A nanobody against a DUF2716 protein, residue by residue

Our starting design is a nanobody that rests its CDR2 loop against a DUF2716 domain-containing protein from Actinomycetes, with support from CDR1, the framework and a little of CDR3. Every structure here, and every gain, loss or tie, is a computed estimate rather than a measurement.

The target sequence is: MTWSPDEVEPPIRVEDVSSAGWIEENVGGFDSGVHALLPAGFEAYVRLLHPSEPSDGRFERWAEVAQRSGRTLHPLARFEDVAGPGDEPPWQGSLPAPVLAALCPVLAAETGTPRQCLFGLWEGWGWSDAGGPMVQLSGRAYTLYEGPIEAALATGDRSAGVFFPQSPNLWWPRDRAWCVATDVDLDSTYIGGSARLAERLAGEPDIEVVPVALNDRLG

The starting nanobody is: EVQLVESGGRLVRTGGSLRLSCAASGFTNIKYFIGWFRQAPGKEREVVAAIDIFSGYRWHADSVKGRFTISRDNAKNTVYLQMNSLKPEDTAVYYCAAGLGNDEHEGQQLYWGQGTQVTVSS

Modelled complex:
Amino acid sequence: MTWSPDEVEPPIRVEDVSSAGWIEENVGGFDSGVHALLPAGFEAYVRLLHPSEPSDGRFERWAEVAQRSGRTLHPLARFEDVAGPGDEPPWQGSLPAPVLAALCPVLAAETGTPRQCLFGLWEGWGWSDAGGPMVQLSGRAYTLYEGPIEAALATGDRSAGVFFPQSPNLWWPRDRAWCVATDVDLDSTYIGGSARLAERLAGEPDIEVVPVALNDRLG
Amino acid sequence: EVQLVESGGRLVRTGGSLRLSCAASGFTNIKYFIGWFRQAPGKEREVVAAIDIFSGYRWHADSVKGRFTISRDNAKNTVYLQMNSLKPEDTAVYYCAAGLGNDEHEGQQLYWGQGTQVTVSS
């Protein structure tokens, strides 16, 4: 299905944040690595590497960058560990739209509730709804929204007749089959879910993931 | 203080090409977009292209897709608008603008350059 930001309904603000309690109660502190972003209890955890974006607009996988520089891509690498002169850092804090569009169908196939997803958006973005209850997680506050999984493609700032996409910082389906976290300061997205989800993500040509453990450092 | 200075506008023939530049200085926040807007005589100012400085996301209006391309030069803090296949209806004053801000509380403004004239002759 071809999508456009104008053709996808944004998710709807929810005031009852109790649906996030399972995350709020089951993550570690700031210094607990991946566990600072994701609850324990999933079969597998992966780090989705945000692609490098050179000024010519072509996205590159970290594996391509590492191969070009003669360096090894390991699961805890930082981009500067694999980059050479002239390589551009990946986007921080948001998945690029092509990656997000590839991610949504894979996530939808791995939940019984793909039409009932919860989305957390960092309050510091400034364009999200103000006031009311928020999800508190690892020192950050998130406004909570609900909608079908494709609503993740419609989160962002609408200003001056332009849509500026911002992928959800935290999202999960109502049946809690997986959880996705993109911290504002990171060039990676972390996903917890079933072993099958991890295998499917690893097989997607437009998605680059590496396995991680819950106590691995972020970054 | 945020300042934006456009350059590159001139008279070109239909079908021609032109690149506009927007030199940006004085940014202290990371939450900016930079956009190109245009205003033809007797018309309202409209956005034609924009770039999210934080994420790198690029947007183009349908009326210019395939003809105009927004880009930036990280080393110079300069945003460009490459305009190809120009038409007489592209005639306008072109402005760069930065930082929509959240205008919820103060009606916060975009920061505007002074504009550069583009004229496309038949």

Numbering runs sequentially along each chain and follows no antibody scheme. The target offers a hydrophobic strand, where Val162 meets binder Val47, Ala50 and Trp59, and Phe164 meets binder Phe33, Ala50, Asp52 and Tyr57. Binder Ser55 and Tyr57 lie against target Trp91, while binder Lys31 and Phe54 lean on target Trp125. Among the polar links, binder Arg58 forms a salt bridge with target Glu53. Each variant is made from the best design so far, which we call the incumbent, and is compared with it.

We first try Ser55Asp, and binding drops sharply, per the model. This CDR2 serine sits against target Trp91 and hydrogen bonds to it through its own backbone. With aspartate, the model cannot place the nanobody reliably. A plausible reading is that a carboxylate, which is costly to strip of water, fits badly so close to the indole ring.

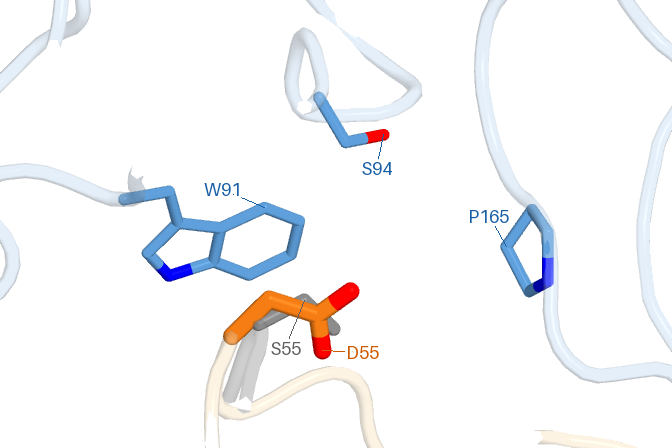
Ser55Asp laid onto the incumbent's pose, with the old side chain in gray, the new one in orange, and target Trp91, Ser94 and Pro165 in blue. The close-ups each come from a single predicted structure, whose polar contacts are dashed; a bond that most other predictions lack is treated as absent in the text.

Our model suggests that Lys31Asp, in CDR1, has little effect on recognition of the target. The lysine lies along target Trp125 and hydrogen bonds to the backbone of Gly124 and Trp125. Aspartate bonds to the backbone of target Gly126 instead, which may compensate despite the reversed charge. The lysine stays.

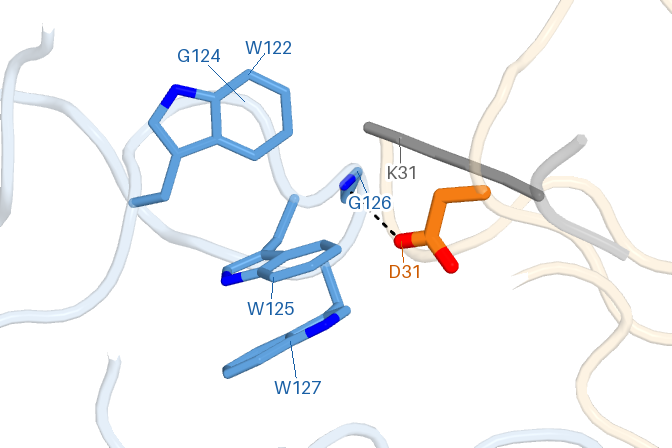
Lys31Asp beside target Gly124, Trp125 and Gly126.

For the Ser55Gly variant, the interface is predicted to bind far worse. Glycine removes the side chain next to target Trp91, and no dependable binding arrangement emerges. Since this mutation adds no charge, charge cannot be the whole story here. The position may need a small side chain to fill space and steady the loop.

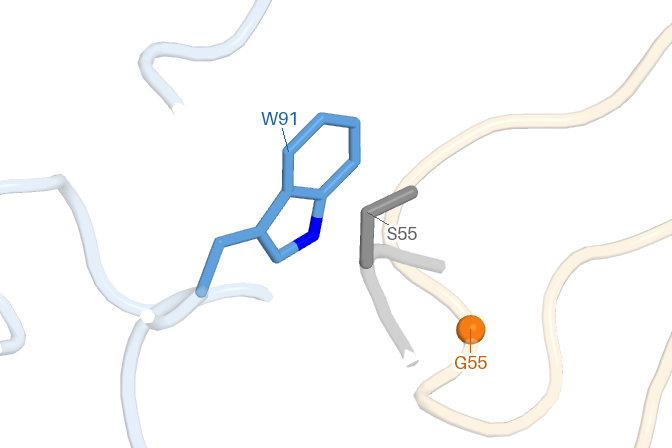
Ser55Gly laid onto the incumbent's pose, next to target Trp91.

We try Trp59Met, and predicted binding falls steeply. The CDR2 tryptophan covers target Val162, whereas with methionine the placement of the whole nanobody becomes uncertain. Methionine is hydrophobic too, so what matters is probably the broad, rigid face of the ring.

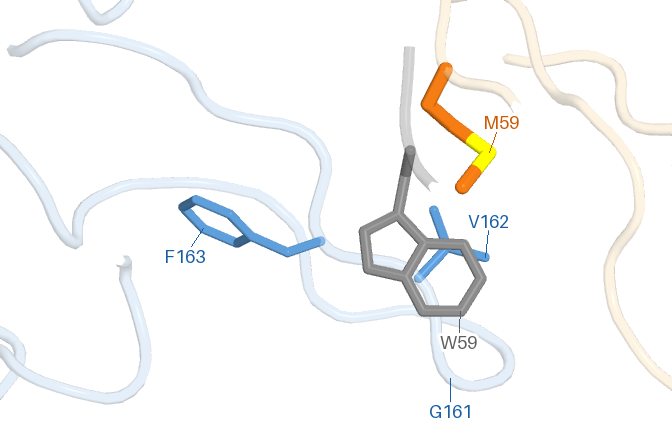
Trp59Met with target Gly161, Val162 and Phe163.

Our model suggests that Lys31Met severely hinders recognition. Methionine has much of lysine's length but lacks the amine that bonds to the target backbone at Gly124 and Trp125, and no trustworthy complex results. Given that aspartate is tolerated, this design seems to need a polar group able to reach that stretch of backbone.

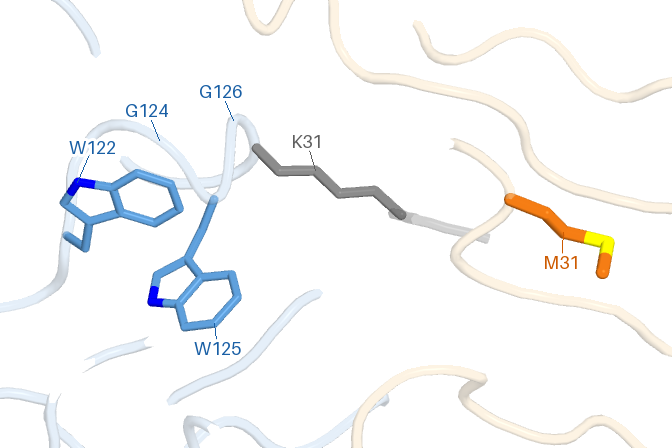
Lys31Met laid onto the incumbent's pose, near target Gly124, Trp125 and Gly126.

For the Phe33Ala variant, the modelled interface binds about as well as before. Even without a ring, this CDR1 position still touches target Phe164. Binder Leu100 now joins it there, and the backbone of binder Gly101 hydrogen bonds to target Ser159, though binder Ser55 stops resting on target Trp91. These changes may cancel out, and we keep the phenylalanine.

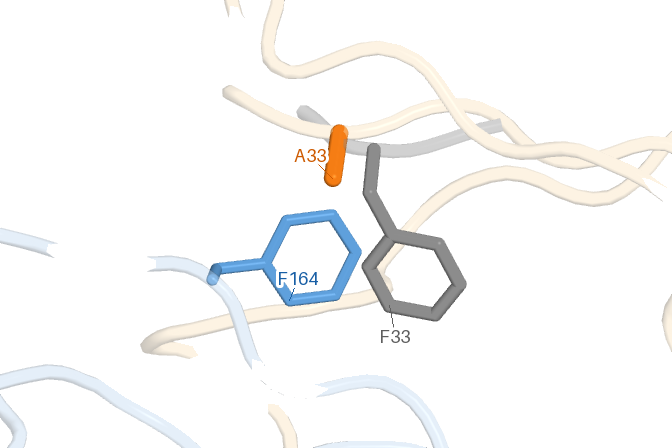
Phe33Ala facing target Phe164.

We try Gly56Arg, and binding holds steady, per the model. The CDR2 glycine only grazes target Glu53 and Trp91. Arginine makes a salt bridge with target Glu88, lies against Pro89 and bonds to that proline's backbone, while binder Ser55 loses its packing against target Trp91. Extra contacts need not bring a net gain, perhaps because pinning down a long, flexible side chain has a cost. The starting design remains the incumbent.

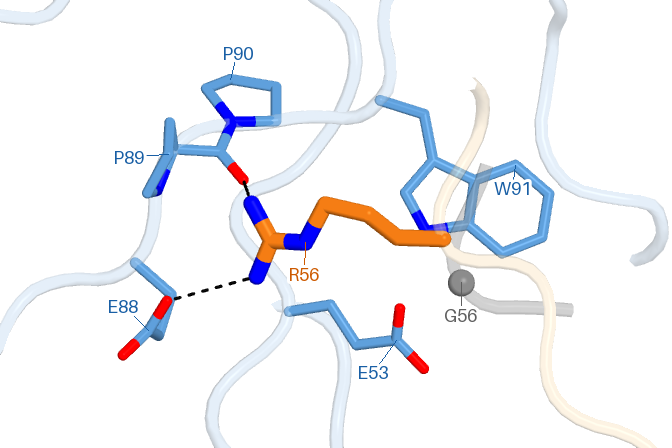
Gly56Arg among target Glu53, Glu88, Pro89 and Trp91.

Our model suggests that Phe33Ile hinders recognition. Isoleucine still meets target Phe164, and binder Phe54 picks up target Val184, but binder Phe37 comes away from target Ala160 and binder Ser55 loses its packing with target Trp91. Because alanine is tolerated, the branched shape of isoleucine is a likelier culprit than the missing ring.

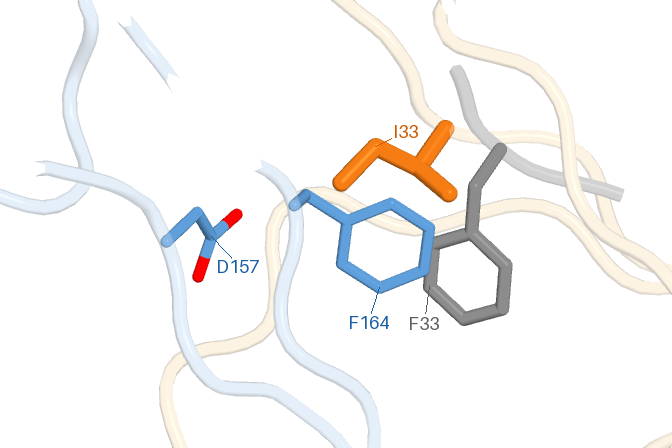
Phe33Ile with target Asp157 and Phe164.

For the Ser55Thr variant, the interface is predicted to bind better. The residue trades its contacts with target Trp91 for packing against Ser94, and its neighbour, binder Phe54, moves from target Gln92 to the hydrophobic Val184. Threonine keeps the neutral hydroxyl that aspartate and glycine lack, and its added methyl may seat the loop more snugly. This variant becomes the incumbent.

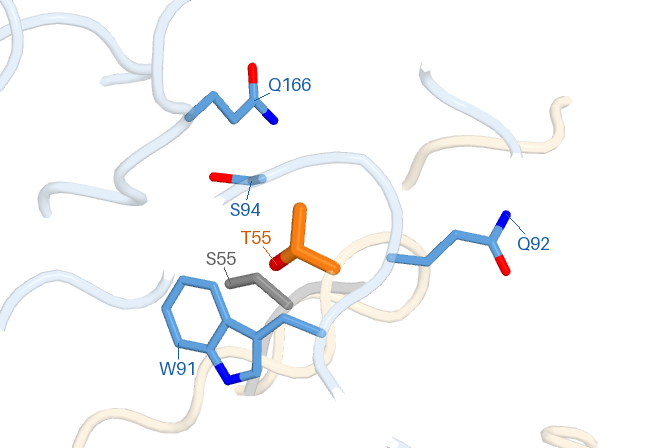
Ser55Thr among target Trp91, Gln92, Ser94 and Gln166.

We try Phe33Ile again, now alongside Thr55, and computed binding drops. The contact with target Phe164 survives, but the nanobody shifts. Binder Lys31 loses its hydrogen bond to the backbone of target Trp125, and binder Val47 leaves target Val162. In both backgrounds, then, isoleucine appears to disturb other parts of the interface.

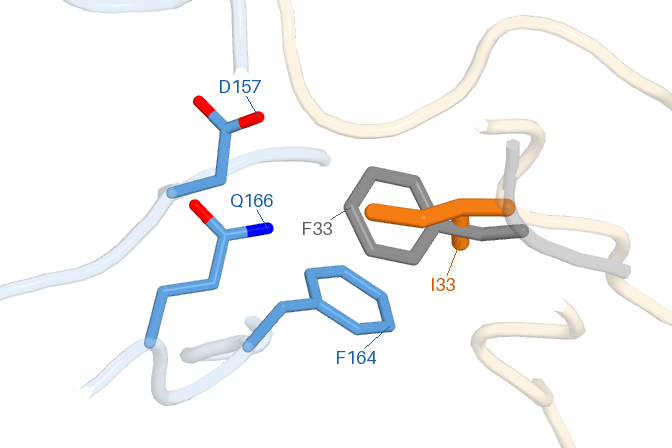
Phe33Ile near target Asp157, Phe164 and Gln166.

Our model suggests that Tyr57Phe enhances recognition. With or without its hydroxyl, this CDR2 ring nestles among target Trp91, Phe164 and Pro165. The new contacts arise elsewhere: binder His60, in the framework, touches and hydrogen bonds to target Asp56, and binder Asn102 bonds to the backbone of target Gly126. Perhaps a wholly nonpolar ring settles more easily into this hydrophobic patch. We carry Phe57 forward with Thr55.

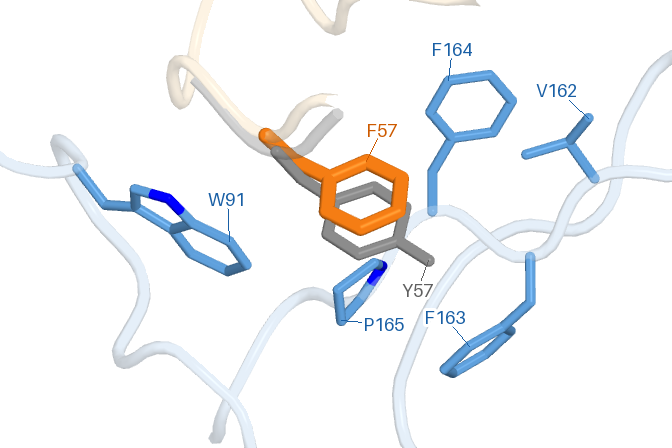
Tyr57Phe with target Trp91, Phe164 and Pro165.

For the Arg58Thr variant, the interface is expected to bind far worse. In the incumbent, this CDR2 arginine hydrogen bonds to the backbone of target Glu53, whereas threonine finds no lasting partner. The links just gained by binder His60 and Asn102 also vanish. Binder Ala50 gains contact with target Val162, and binder Asp52 a bond to target Gln166, without making up the loss. Arginine's reach probably helps secure this edge of the site.

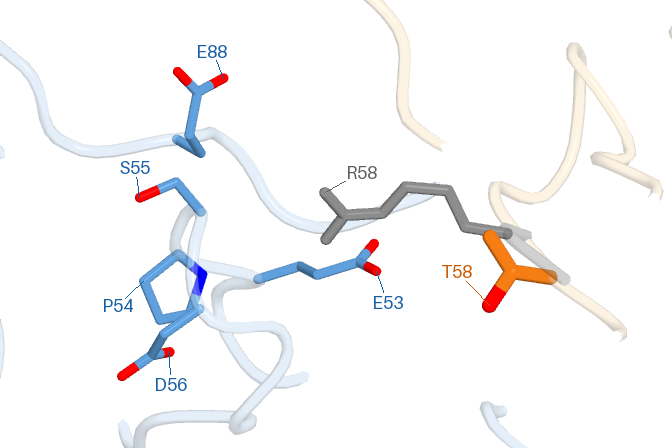
Arg58Thr beside target Glu53, Pro54 and Asp56.

We try Glu104Arg, and predicted binding stays level. This CDR3 glutamate has no consistent contact with the target, and arginine merely brushes target Asp129. The position seems too peripheral for a charge reversal to matter, so the incumbent stands.

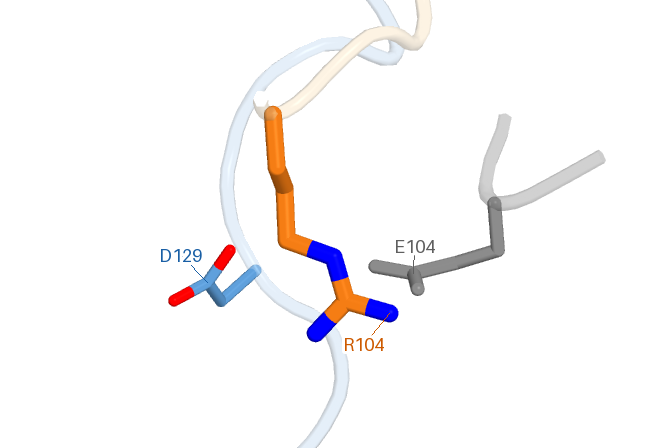
Glu104Arg near target Asp129, with the earlier binder laid onto the new pose.

Our model suggests that Gly101Tyr leaves recognition essentially unchanged. The CDR3 glycine scarcely reaches target Asp157, while tyrosine presses against both Asp157 and Trp125. Binder Asn102, however, gives up its bond to the backbone of target Gly126, which may offset the added packing. The tyrosine is not kept.

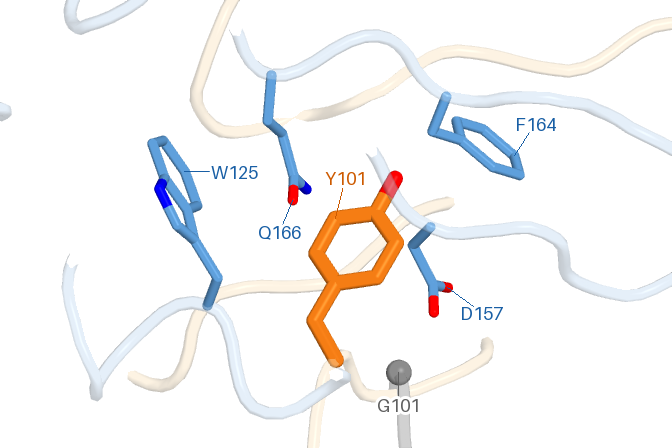
Gly101Tyr among target Trp125, Asp157, Phe164 and Gln166.

For the Gly101Leu variant, the modelled interface binds better. Leucine fits against target Asp157 and Phe164, and the backbone of binder Asn102 now hydrogen bonds to that aspartate. Asn102 loses its bond to target Gly126, and binder Thr55 loses a contact it has in the incumbent with target Trp125. Unlike tyrosine, leucine extends the hydrophobic cluster around target Phe164, which may explain the difference. It joins Thr55 and Phe57 in the incumbent.

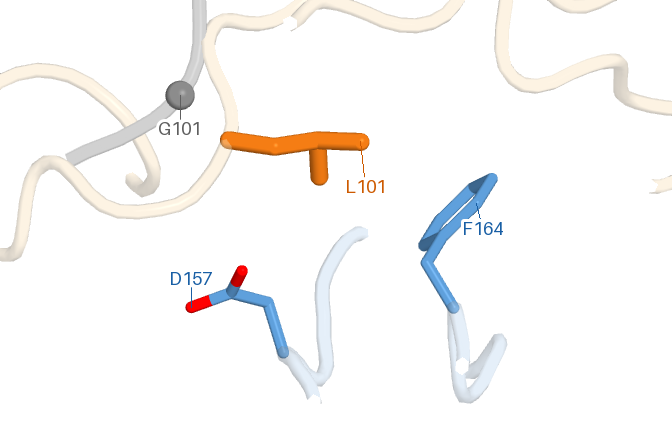
Gly101Leu with target Asp157 and Phe164.

We try Trp59Leu, and binding weakens, per the model. Where tryptophan lies firmly against target Val162, leucine hardly reaches it. As with methionine, a smaller hydrophobic side chain seems unable to stand in for the indole, so the tryptophan stays.

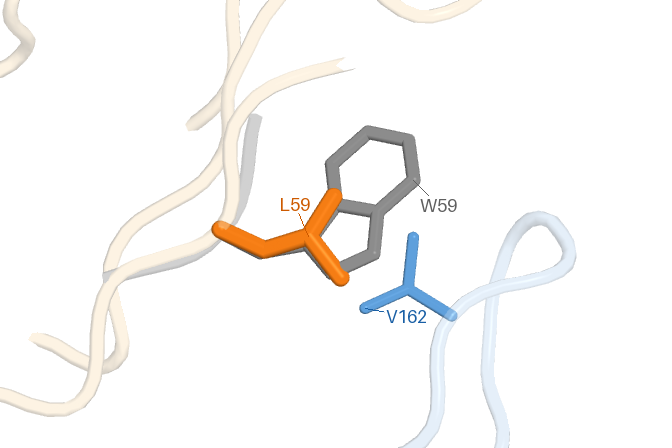
Trp59Leu facing target Val162.

Our model suggests that Lys31Glu hinders recognition. In this incumbent the lysine simply leans on target Trp125. Glutamate does the same and adds a hydrogen bond to target Gln166, so the contacts do not explain the decline. Nor can we simply blame negative charge, since aspartate is tolerated in the starting design.

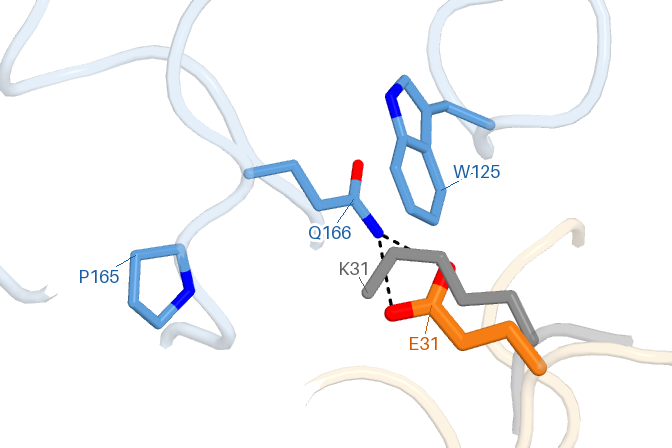
Lys31Glu near target Trp125, Pro165 and Gln166.

The best design overall is therefore Ser55Thr/Tyr57Phe/Gly101Leu. It is predicted to bind far better than the starting nanobody, and its interface is modelled with confidence.

Its sequence is: EVQLVESGGRLVRTGGSLRLSCAASGFTNIKYFIGWFRQAPGKEREVVAAIDIFTGFRWHADSVKGRFTISRDNAKNTVYLQMNSLKPEDTAVYYCAAGLLNDEHEGQQLYWGQGTQVTVSS

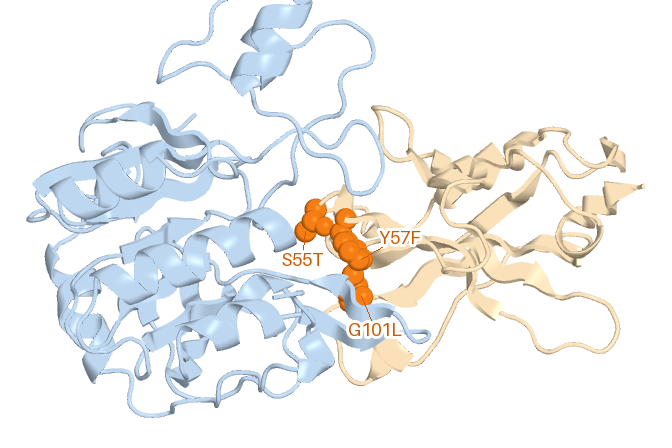
The whole final complex, with the target in pale blue, the binder in pale orange and the side chains changed by Ser55Thr/Tyr57Phe/Gly101Leu as orange spheres.

So what does this target want from a binder? The predictions favor hydrophobic cover for its Val162 and Phe164. On the binder, that means a broad tryptophan at 59, phenylalanine in preference to tyrosine at 57, and leucine at 101, supported by Phe33 and the framework's Phe37 and Val47. At binder position 55 they favor a small, neutral side chain with a hydroxyl, preferably threonine, which in the final complex touches target Ser94 and bonds backbone to backbone with target Gln92. Around this core, they favor keeping binder Arg58 on target Glu53, with binder His60 at target Asp56 and binder Lys31 along target Trp125.

The predictions argue against giving the binder aspartate or glycine at 55, methionine or leucine at 59, threonine at 58, isoleucine at 33, and methionine or glutamate at 31. Arginine at 56 or 104 brings no expected benefit. The predicted gains come from modest changes in shape and polarity in and around the existing hydrophobic contacts.